User: The target is Group-specific protein from Bacillus.

Target sequence: MSPYSKITVSSGKTYMTPFDLQHLIEKMMSGNNGKICDEFIQIVTIDTETGEEKQVVLNPQQIVVMEEAKFKRTPHVPAVFKYENQ

Starting antibody Fv, numbered sequentially along each chain: VH: QVQLVQSGGEVKKPGASVKVSCKASGYTFDDHPISWVRQAPGQGLEWMGWIYPFFGVANYEQKFQGRVTMTTDTSTGTAYMELRSLTSDDTAVYYCARGGYDEKYKIPFYGMDVWGQGTTVTVSS VL: DIQLTQSPDSLAVSLGERATINCKSSQSLRFENSDLYYLAWYQQKPGQPPKLLIYWASTRESGVPDRFSGSGSGTDFTLTISSLQAEDVAVYYCQQKYLSRITFGGGTKVDIK

A model of the two together, with the target as the first chain:
Amino acid sequence: MSPYSKITVSSGKTYMTPFDLQHLIEKMMSGNNGKICDEFIQIVTIDTETGEEKQVVLNPQQIVVMEEAKFKRTPHVPAVFKYENQ
Amino acid sequence: QVQLVQSGGEVKKPGASVKVSCKASGYTFDDHPISWVRQAPGQGLEWMGWIYPFFGVANYEQKFQGRVTMTTDTSTGTAYMELRSLTSDDTAVYYCARGGYDEKYKIPFYGMDVWGQGTTVTVSS
Amino acid sequence: DIQLTQSPDSLAVSLGERATINCKSSQSLRFENSDLYYLAWYQQKPGQPPKLLIYWASTRESGVPDRFSGSGSGTDFTLTISSLQAEDVAVYYCQQKYLSRITFGGGTKVDIK
């Protein structure tokens, strides 16, 4: 199970987070008798190109999908590693 | 059980590069970020950056932008840190460290719960 | 910019007495809308890597003795060693995380008086 999640909002924009899907579910339903919270929530997102984290404030009512992140990796071969090990 | 084992110490001349390896075992490598932290003789701890193996992306402390590259090989569970254009100010012990995960809250806590043994890099002319 | 100020730089405490180390951040370290804070404490002995003592400002890492406790909130944090033992002689560091940045405090050397 990936510890990371993907959030899709009604605009179609997607966010990647370093937080497990269960954490997001609990955060969205906390203190609202098992119903989705009406208040804005603060989440941390990861830019998958730069690795930078940002705080984003989301309206839970605008979230369309929350899902476990799936990421297909290409093999990462460090070019500098090759030079230094030879 | 959880271990980070680093490559051996190195002696370099100014202007050279160094690449330190960090072999992880005993856990799911992709599930934790890896930080690199250095410590010059008699000095405190200096964070250099982290990498998320799952995403294959690194974020570097501004001081090291342009001089450092952090990478991983997820097939072997190994992290790498390369520091280029070395000066005598880069003489330090270099640590890799795993970012911890809180199983109760299912979130990272960004404290470093497992550390490598350290790799001494000496830069002398 | 983002700073983490640790005090004092050194501390001498008699065996069995209380040692107190302070750490102050320039930004709130609160995680989301929780009572958790991105602040950790480490112990480092000569020739060894740092060892995690406390995370979330007040949660003890497994295997850490009860005499170590963390407290504080927002920007002000404290590590307390309630009854100093000989094996507690070390340098102690606080560490913050704020977004993509990790910062260590300058360290506090704890010695027996």

Model: All structures and binding effects here are predictions, and none of these binders has been made or assayed.

User: What does L:L99M do in the first round?

Model: It is predicted to be neutral, so the starting design remains the parent. L:Leu99 in CDR-L3 rests against Gln55 on a target strand, and methionine keeps that contact. One sizeable nonpolar side chain seems able to stand in for the other.

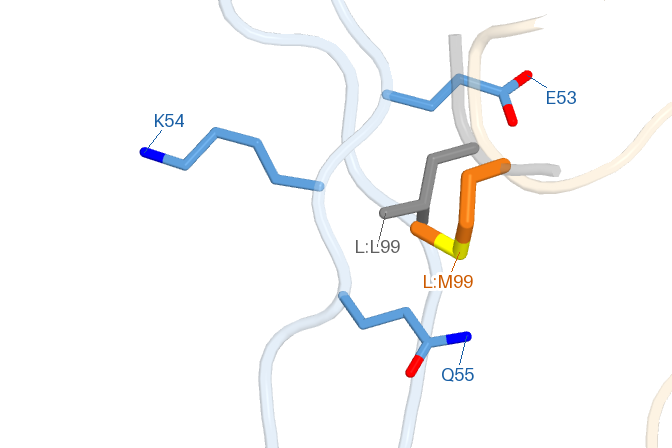
L:L99M beside target Glu53, Lys54 and Gln55, with the old side chain gray, the new one orange and the target's residues blue. Only one of the repeated predictions is pictured each time, with dashes for its possible hydrogen bonds; the text follows the consensus of the predictions, so the two can differ.

User: What about H:K106G?

Model: The modelled interaction gets stronger, and this becomes the parent. H:Lys106 in CDR-H3 lies against target Asp20 and forms a backbone-to-backbone hydrogen bond with it. Glycine keeps the bond without the side chain.

Nearby, H:Tyr101 gains a hydrogen bond to Asp20 and the H:Lys104 backbone gains one to target His23, although H:Ile107 leaves His23, and H:Trp50 and H:Tyr52 lose contacts with target Glu53. Glycine may let the loop settle more comfortably against the target.

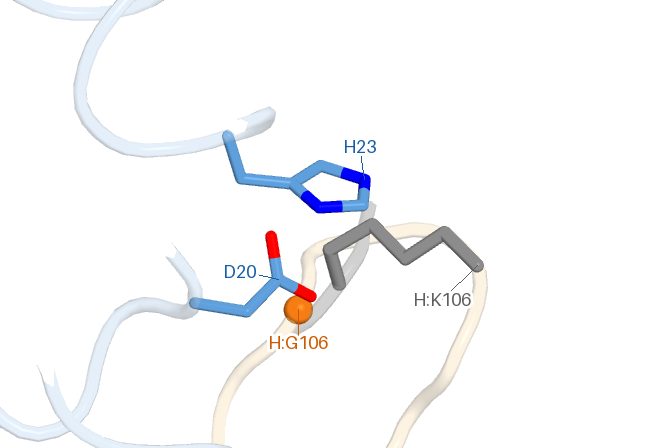
H:K106G with target Asp20 and His23.

User: How does H:V57T+H:Y105R fare?

Model: Predicted affinity is higher, and both replacements are carried forward. H:Val57 in CDR-H2 sits against the target turn from Thr48 to Gly51, which the similarly sized but more polar threonine only grazes. In CDR-H3, H:Tyr105 brushes target Phe19 and His23, and arginine brushes just His23.

H:Asn59 gains a hydrogen bond to the Gly51 backbone, H:Tyr52 recovers its bond to Glu53, and H:Ile107 returns to His23, while the bonds newly gained in the previous round disappear. Since the replacements arrive together, neither can be given the credit.

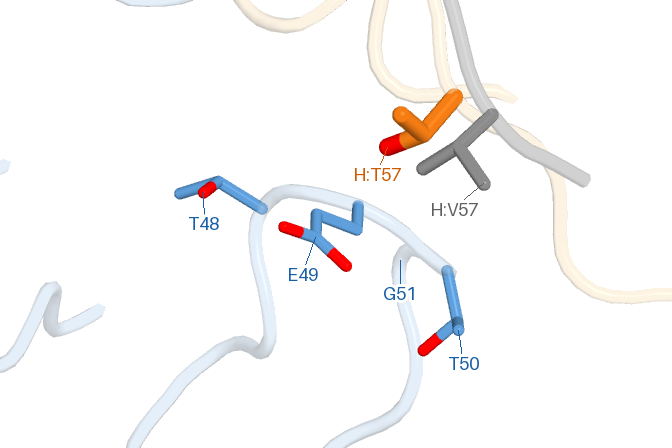
H:V57T with target Thr48, Glu49, Thr50 and Gly51.

User: What happens with L:N33D?

Model: Predicted binding is essentially unchanged, and the parent stays. Neither asparagine nor aspartate at this CDR-L1 position makes lasting contact with the target, so the added charge has no evident partner.

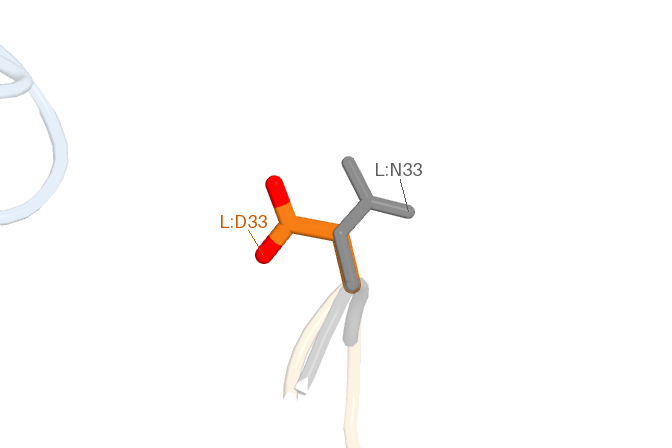
L:N33D, with no target residue near enough to draw.

User: And H:P108H?

Model: This replacement is predicted to be neutral and is not kept. H:Pro108 in CDR-H3 nestles against target Pro18 and Phe19. Histidine keeps Pro18, gives up Phe19, and reaches target Pro3 and Tyr4, hydrogen bonding to the latter. The new contacts may simply offset the loss of a nonpolar one.

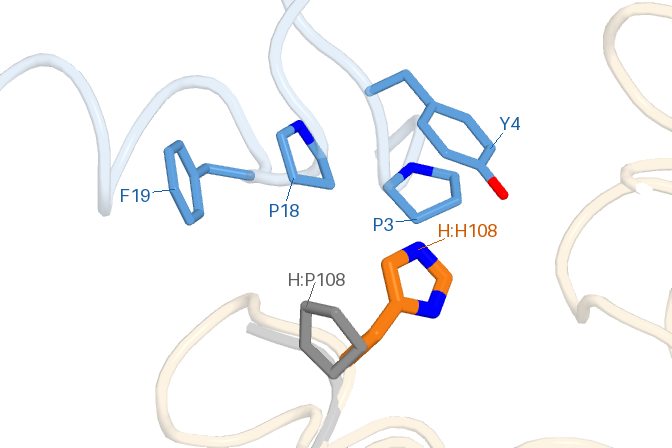
H:P108H with target Pro3, Tyr4, Pro18 and Phe19.

User: What is the effect of H:Y110F?

Model: It is predicted to weaken binding, so the tyrosine stays. H:Tyr110 in CDR-H3 hydrogen bonds to Glu53 on a target strand. Phenylalanine lacks the hydroxyl and hardly reaches that residue. The likely cost is a carboxylate left facing a ring that cannot donate a hydrogen bond.

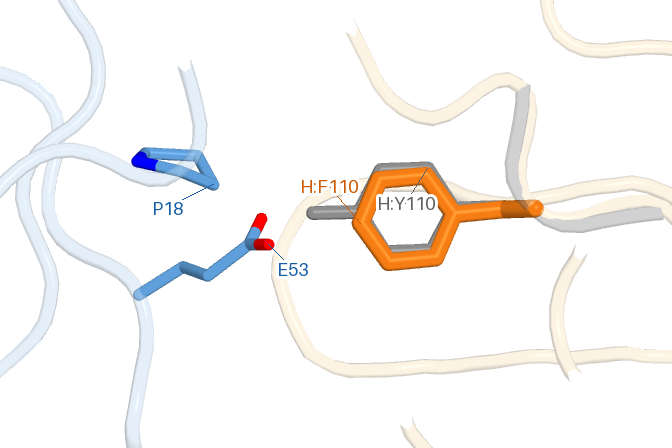
H:Y110F with target Pro18 and Glu53.

User: How about L:L99A?

Model: The variant is predicted to bind worse than the parent and is set aside. Alanine loses the leucine's contact with target Gln55 and only skims Glu53. Elsewhere, H:Asn59 loses its bond to target Gly51, and L:Glu32 loosens its hold on target His23 and Lys27. Since methionine is tolerated, a nonpolar side chain with some reach seems useful here.

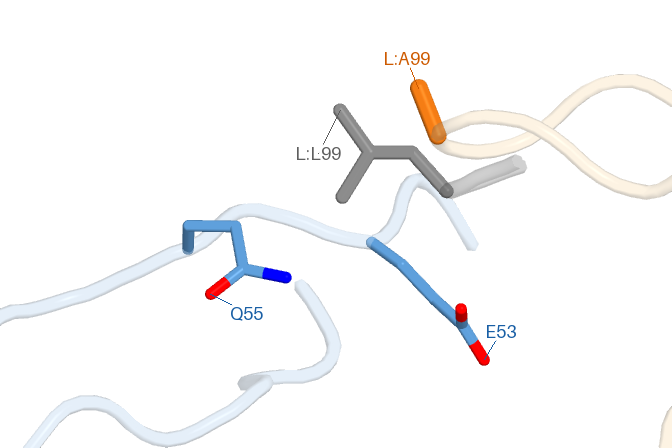
L:L99A with target Glu53 and Gln55.

User: What does L:Y38A do?

Model: Predicted affinity stays about level, and the parent is unchanged. This CDR-L1 position has no consistent target contact as tyrosine or alanine. H:Tyr110 loses its bond to target Glu53, and L:Phe31 and L:Glu32 lose contacts with target His23. Meanwhile, H:Tyr101 bonds to target Asp20 and the H:Arg105 backbone to His23, which may compensate.

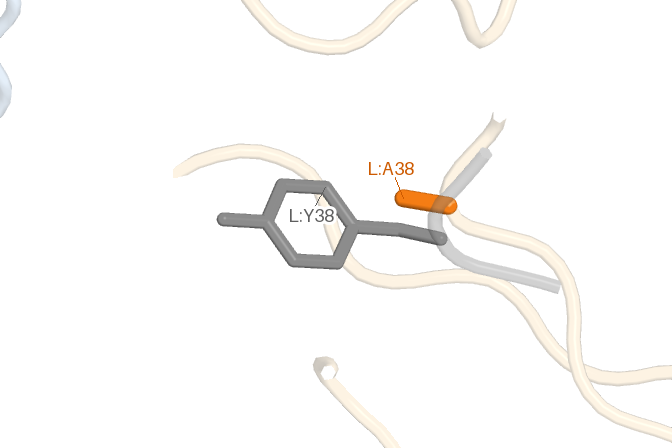
L:Y38A, with no target residue near enough to draw.

User: What comes of H:G106F?

Model: The modelled interaction gets weaker, and glycine is retained. Phenylalanine preserves the backbone bond to target Asp20 and adds contact with Asp20 and Gln22, but that puts a nonpolar ring on a polar patch. With both lysine and phenylalanine trailing glycine, the loop may prefer flexibility or free space here.

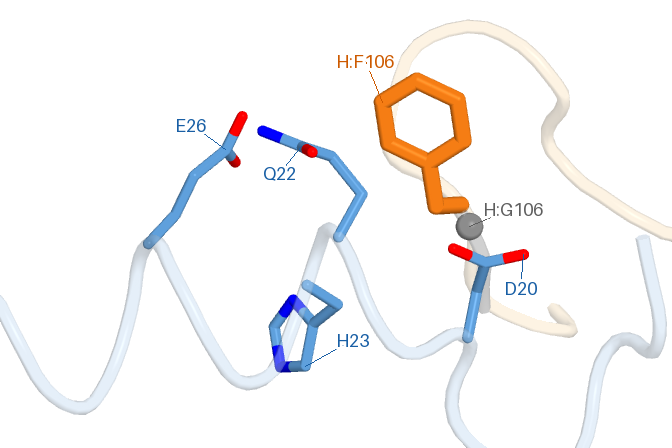
H:G106F with target Asp20, Gln22, His23 and Glu26.

User: And L:L99N?

Model: It is predicted to be deleterious, so leucine remains. Like alanine, asparagine loses target Gln55 and makes only glancing contact with Glu53. The bonds from H:Asn59 to target Gly51 and from L:Glu32 to target His23 again disappear. A short polar amide apparently cannot replace the leucine's nonpolar surface.

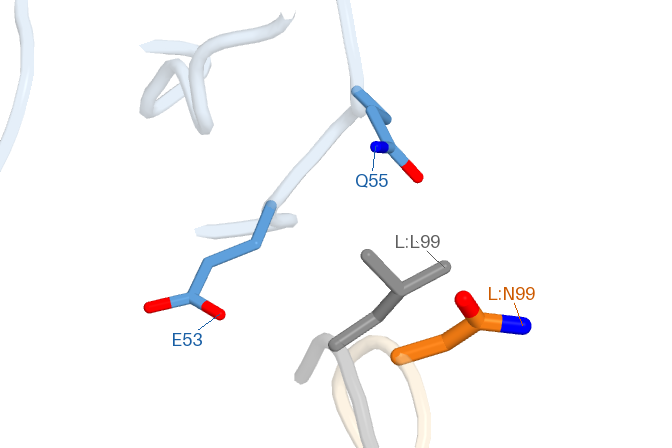
L:L99N with target Glu53 and Gln55.

User: How does H:F55Y compare with the parent?

Model: Predicted affinity is lower, and the replacement is dropped. H:Phe55 in CDR-H2 sits among target Tyr4, Met16, Ile46 and Thr48, a largely hydrophobic patch. Tyrosine touches the same residues, but its hydroxyl gains no hydrogen bond, and H:Asn59 loses its bond to target Gly51. Placing an unpartnered polar group there is a plausible cost.

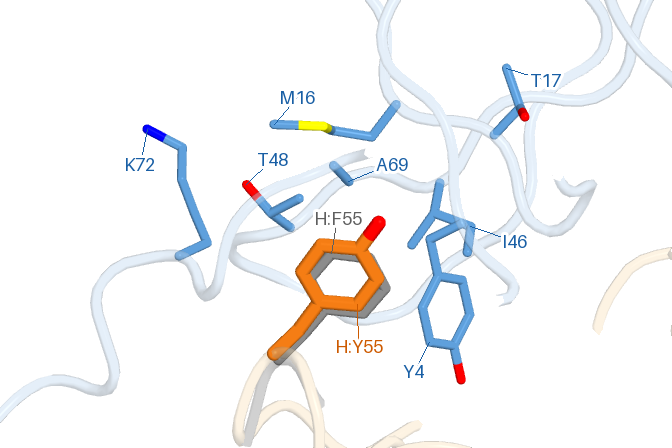
H:F55Y with target Tyr4, Met16, Thr17, Ile46, Thr48, Ala69 and Lys72.

User: What about H:R105H?

Model: This is predicted to weaken binding, so arginine stays. Arginine is only marginally in contact with target His23, and histidine with Phe19 and His23, so direct contacts do not explain the result. The effect may be indirect, as H:Tyr52 loses target Tyr4 and Glu53 and H:Ile107 leaves His23, although other hydrogen bonds form.

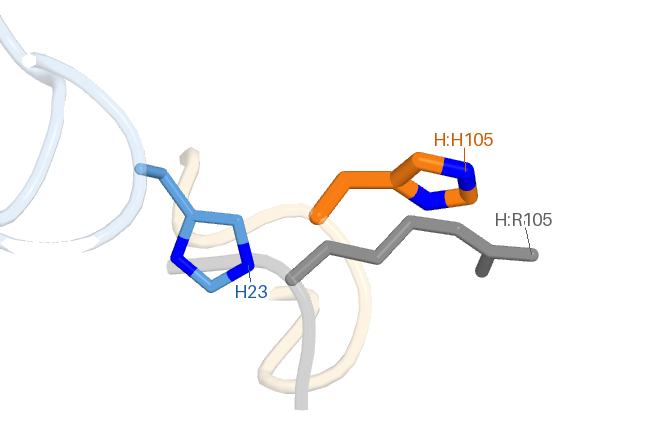
H:R105H with target His23.

User: What happens with L:E32F?

Model: The modelled interaction gets much weaker, and the parent stands. L:Glu32 in CDR-L1 hydrogen bonds to His23 and forms a salt bridge with Lys27, both on a target helix. Phenylalanine can do neither and instead lies against target Phe19, Gln42, Ile43, Val44 and Gln55, while L:Phe31 loses His23. The new contacts apparently fall well short of replacing the charge pairing.

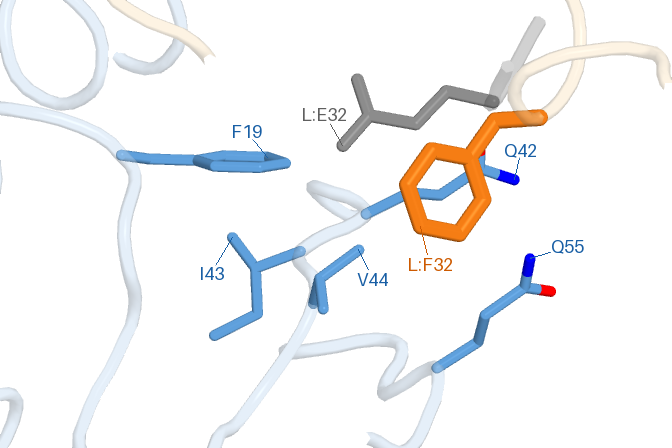
L:E32F with target Phe19, Gln42, Ile43, Val44 and Gln55, the old binder laid onto the new pose.

User: How does H:G106R+L:L99Y fare?

Model: The pair is predicted to bind far worse, and neither replacement is kept. Arginine gains a salt bridge with target Asp20 and a hydrogen bond to Gln22, but loses the backbone bond to Asp20 that glycine makes. Tyrosine keeps the leucine's contact with target Gln55 and adds a hydrogen bond, while H:Asn59 loses its bond to target Gly51. The result fits a preference for glycine at heavy position 106, but either replacement, or both, could be responsible.

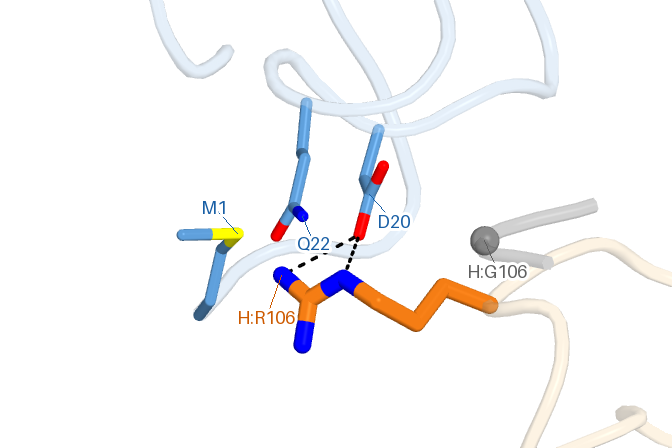
H:G106R with target Met1, Asp20 and Gln22.

User: What is the effect of L:E32W?

Model: It is predicted to be strongly deleterious and is discarded. The complex cannot be modelled reliably, so the tryptophan's contacts are unknown. Like phenylalanine, it is bulky and lacks the negative charge that pairs with target Lys27, which probably contributes.

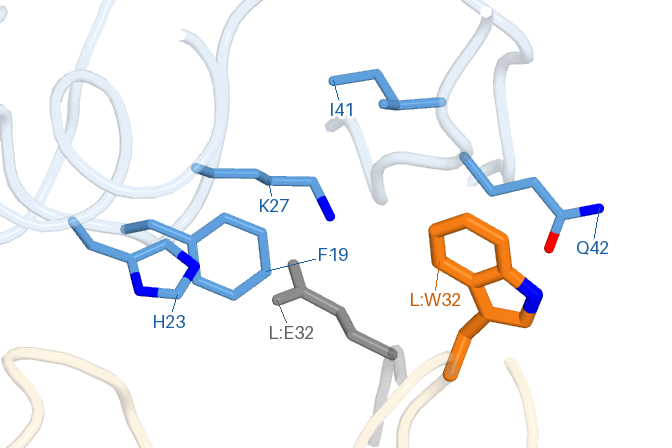
L:E32W laid onto the earlier design's pose, with target Phe19, His23, Lys27, Ile41 and Gln42.

User: And H:G99A?

Model: The modelled interaction gets stronger, making this the new parent. Neither glycine nor alanine at this position, at the base of CDR-H3, makes persistent target contact. H:Phe54 gains contact with target Lys70 and H:Thr57 with target Glu49, but both also appear in variants predicted to bind worse, so they do not explain the gain. Alanine may steady the loop by restricting its backbone.

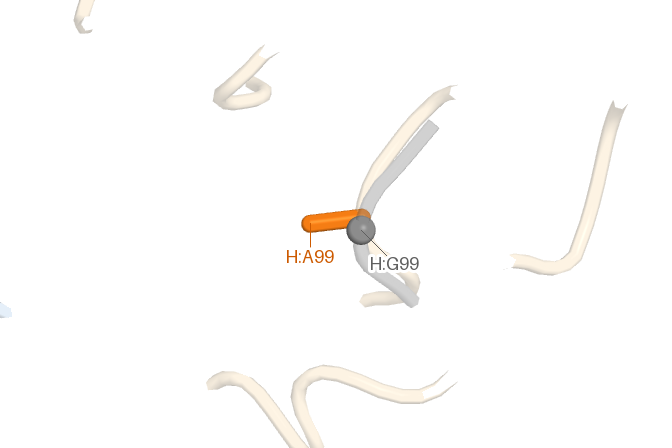
H:G99A, with no target residue near enough to draw.

User: Which design is best overall?

Model: It is the one carrying H:V57T+H:G99A+H:Y105R+H:K106G, with the light chain unchanged. It is predicted to bind far better than the start, and its interface is modelled with confidence.

Final sequence: VH: QVQLVQSGGEVKKPGASVKVSCKASGYTFDDHPISWVRQAPGQGLEWMGWIYPFFGTANYEQKFQGRVTMTTDTSTGTAYMELRSLTSDDTAVYYCARAGYDEKRGIPFYGMDVWGQGTTVTVSS VL: DIQLTQSPDSLAVSLGERATINCKSSQSLRFENSDLYYLAWYQQKPGQPPKLLIYWASTRESGVPDRFSGSGSGTDFTLTISSLQAEDVAVYYCQQKYLSRITFGGGTKVDIK

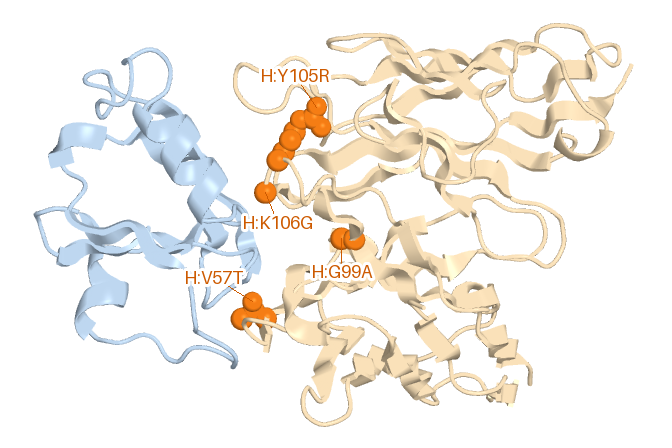
The whole final complex, with the target pale blue, the binder pale orange and the side chains that differ from the start as orange spheres.

User: What does this target want from a binder?

Model: The predictions favor nonpolar side chains on its hydrophobic patches. H:Tyr52, H:Phe54 and H:Phe55 cover target Tyr4 and its surroundings, including Met16, Ile46 and Phe71, with phenylalanine preferred to tyrosine at heavy position 55. H:Ile107, H:Pro108 and L:Phe31 gather around target Phe19.

They also favor matched polar partners. Target Glu53 takes hydrogen bonds from H:Tyr52 and H:Tyr110 and a salt bridge from L:Lys97, while L:Ser100 bonds to its backbone. Target His23 and Lys27 are served by the acidic L:Glu32.

In CDR-H3, the predictions favor H:Gly106, which meets target Asp20 through its backbone, and H:Ala99 at the loop's base. H:Thr57 and H:Arg105 are favored as a pair. Light position 99 does best with leucine or methionine, although its contact with target Gln55 is not evident in the final model.

The changes to avoid, on these predictions, are aromatics in place of L:Glu32, bulk at heavy position 106, histidine at heavy 105, short side chains at light 99, adding a hydroxyl to H:Phe55 and removing the one on H:Tyr110.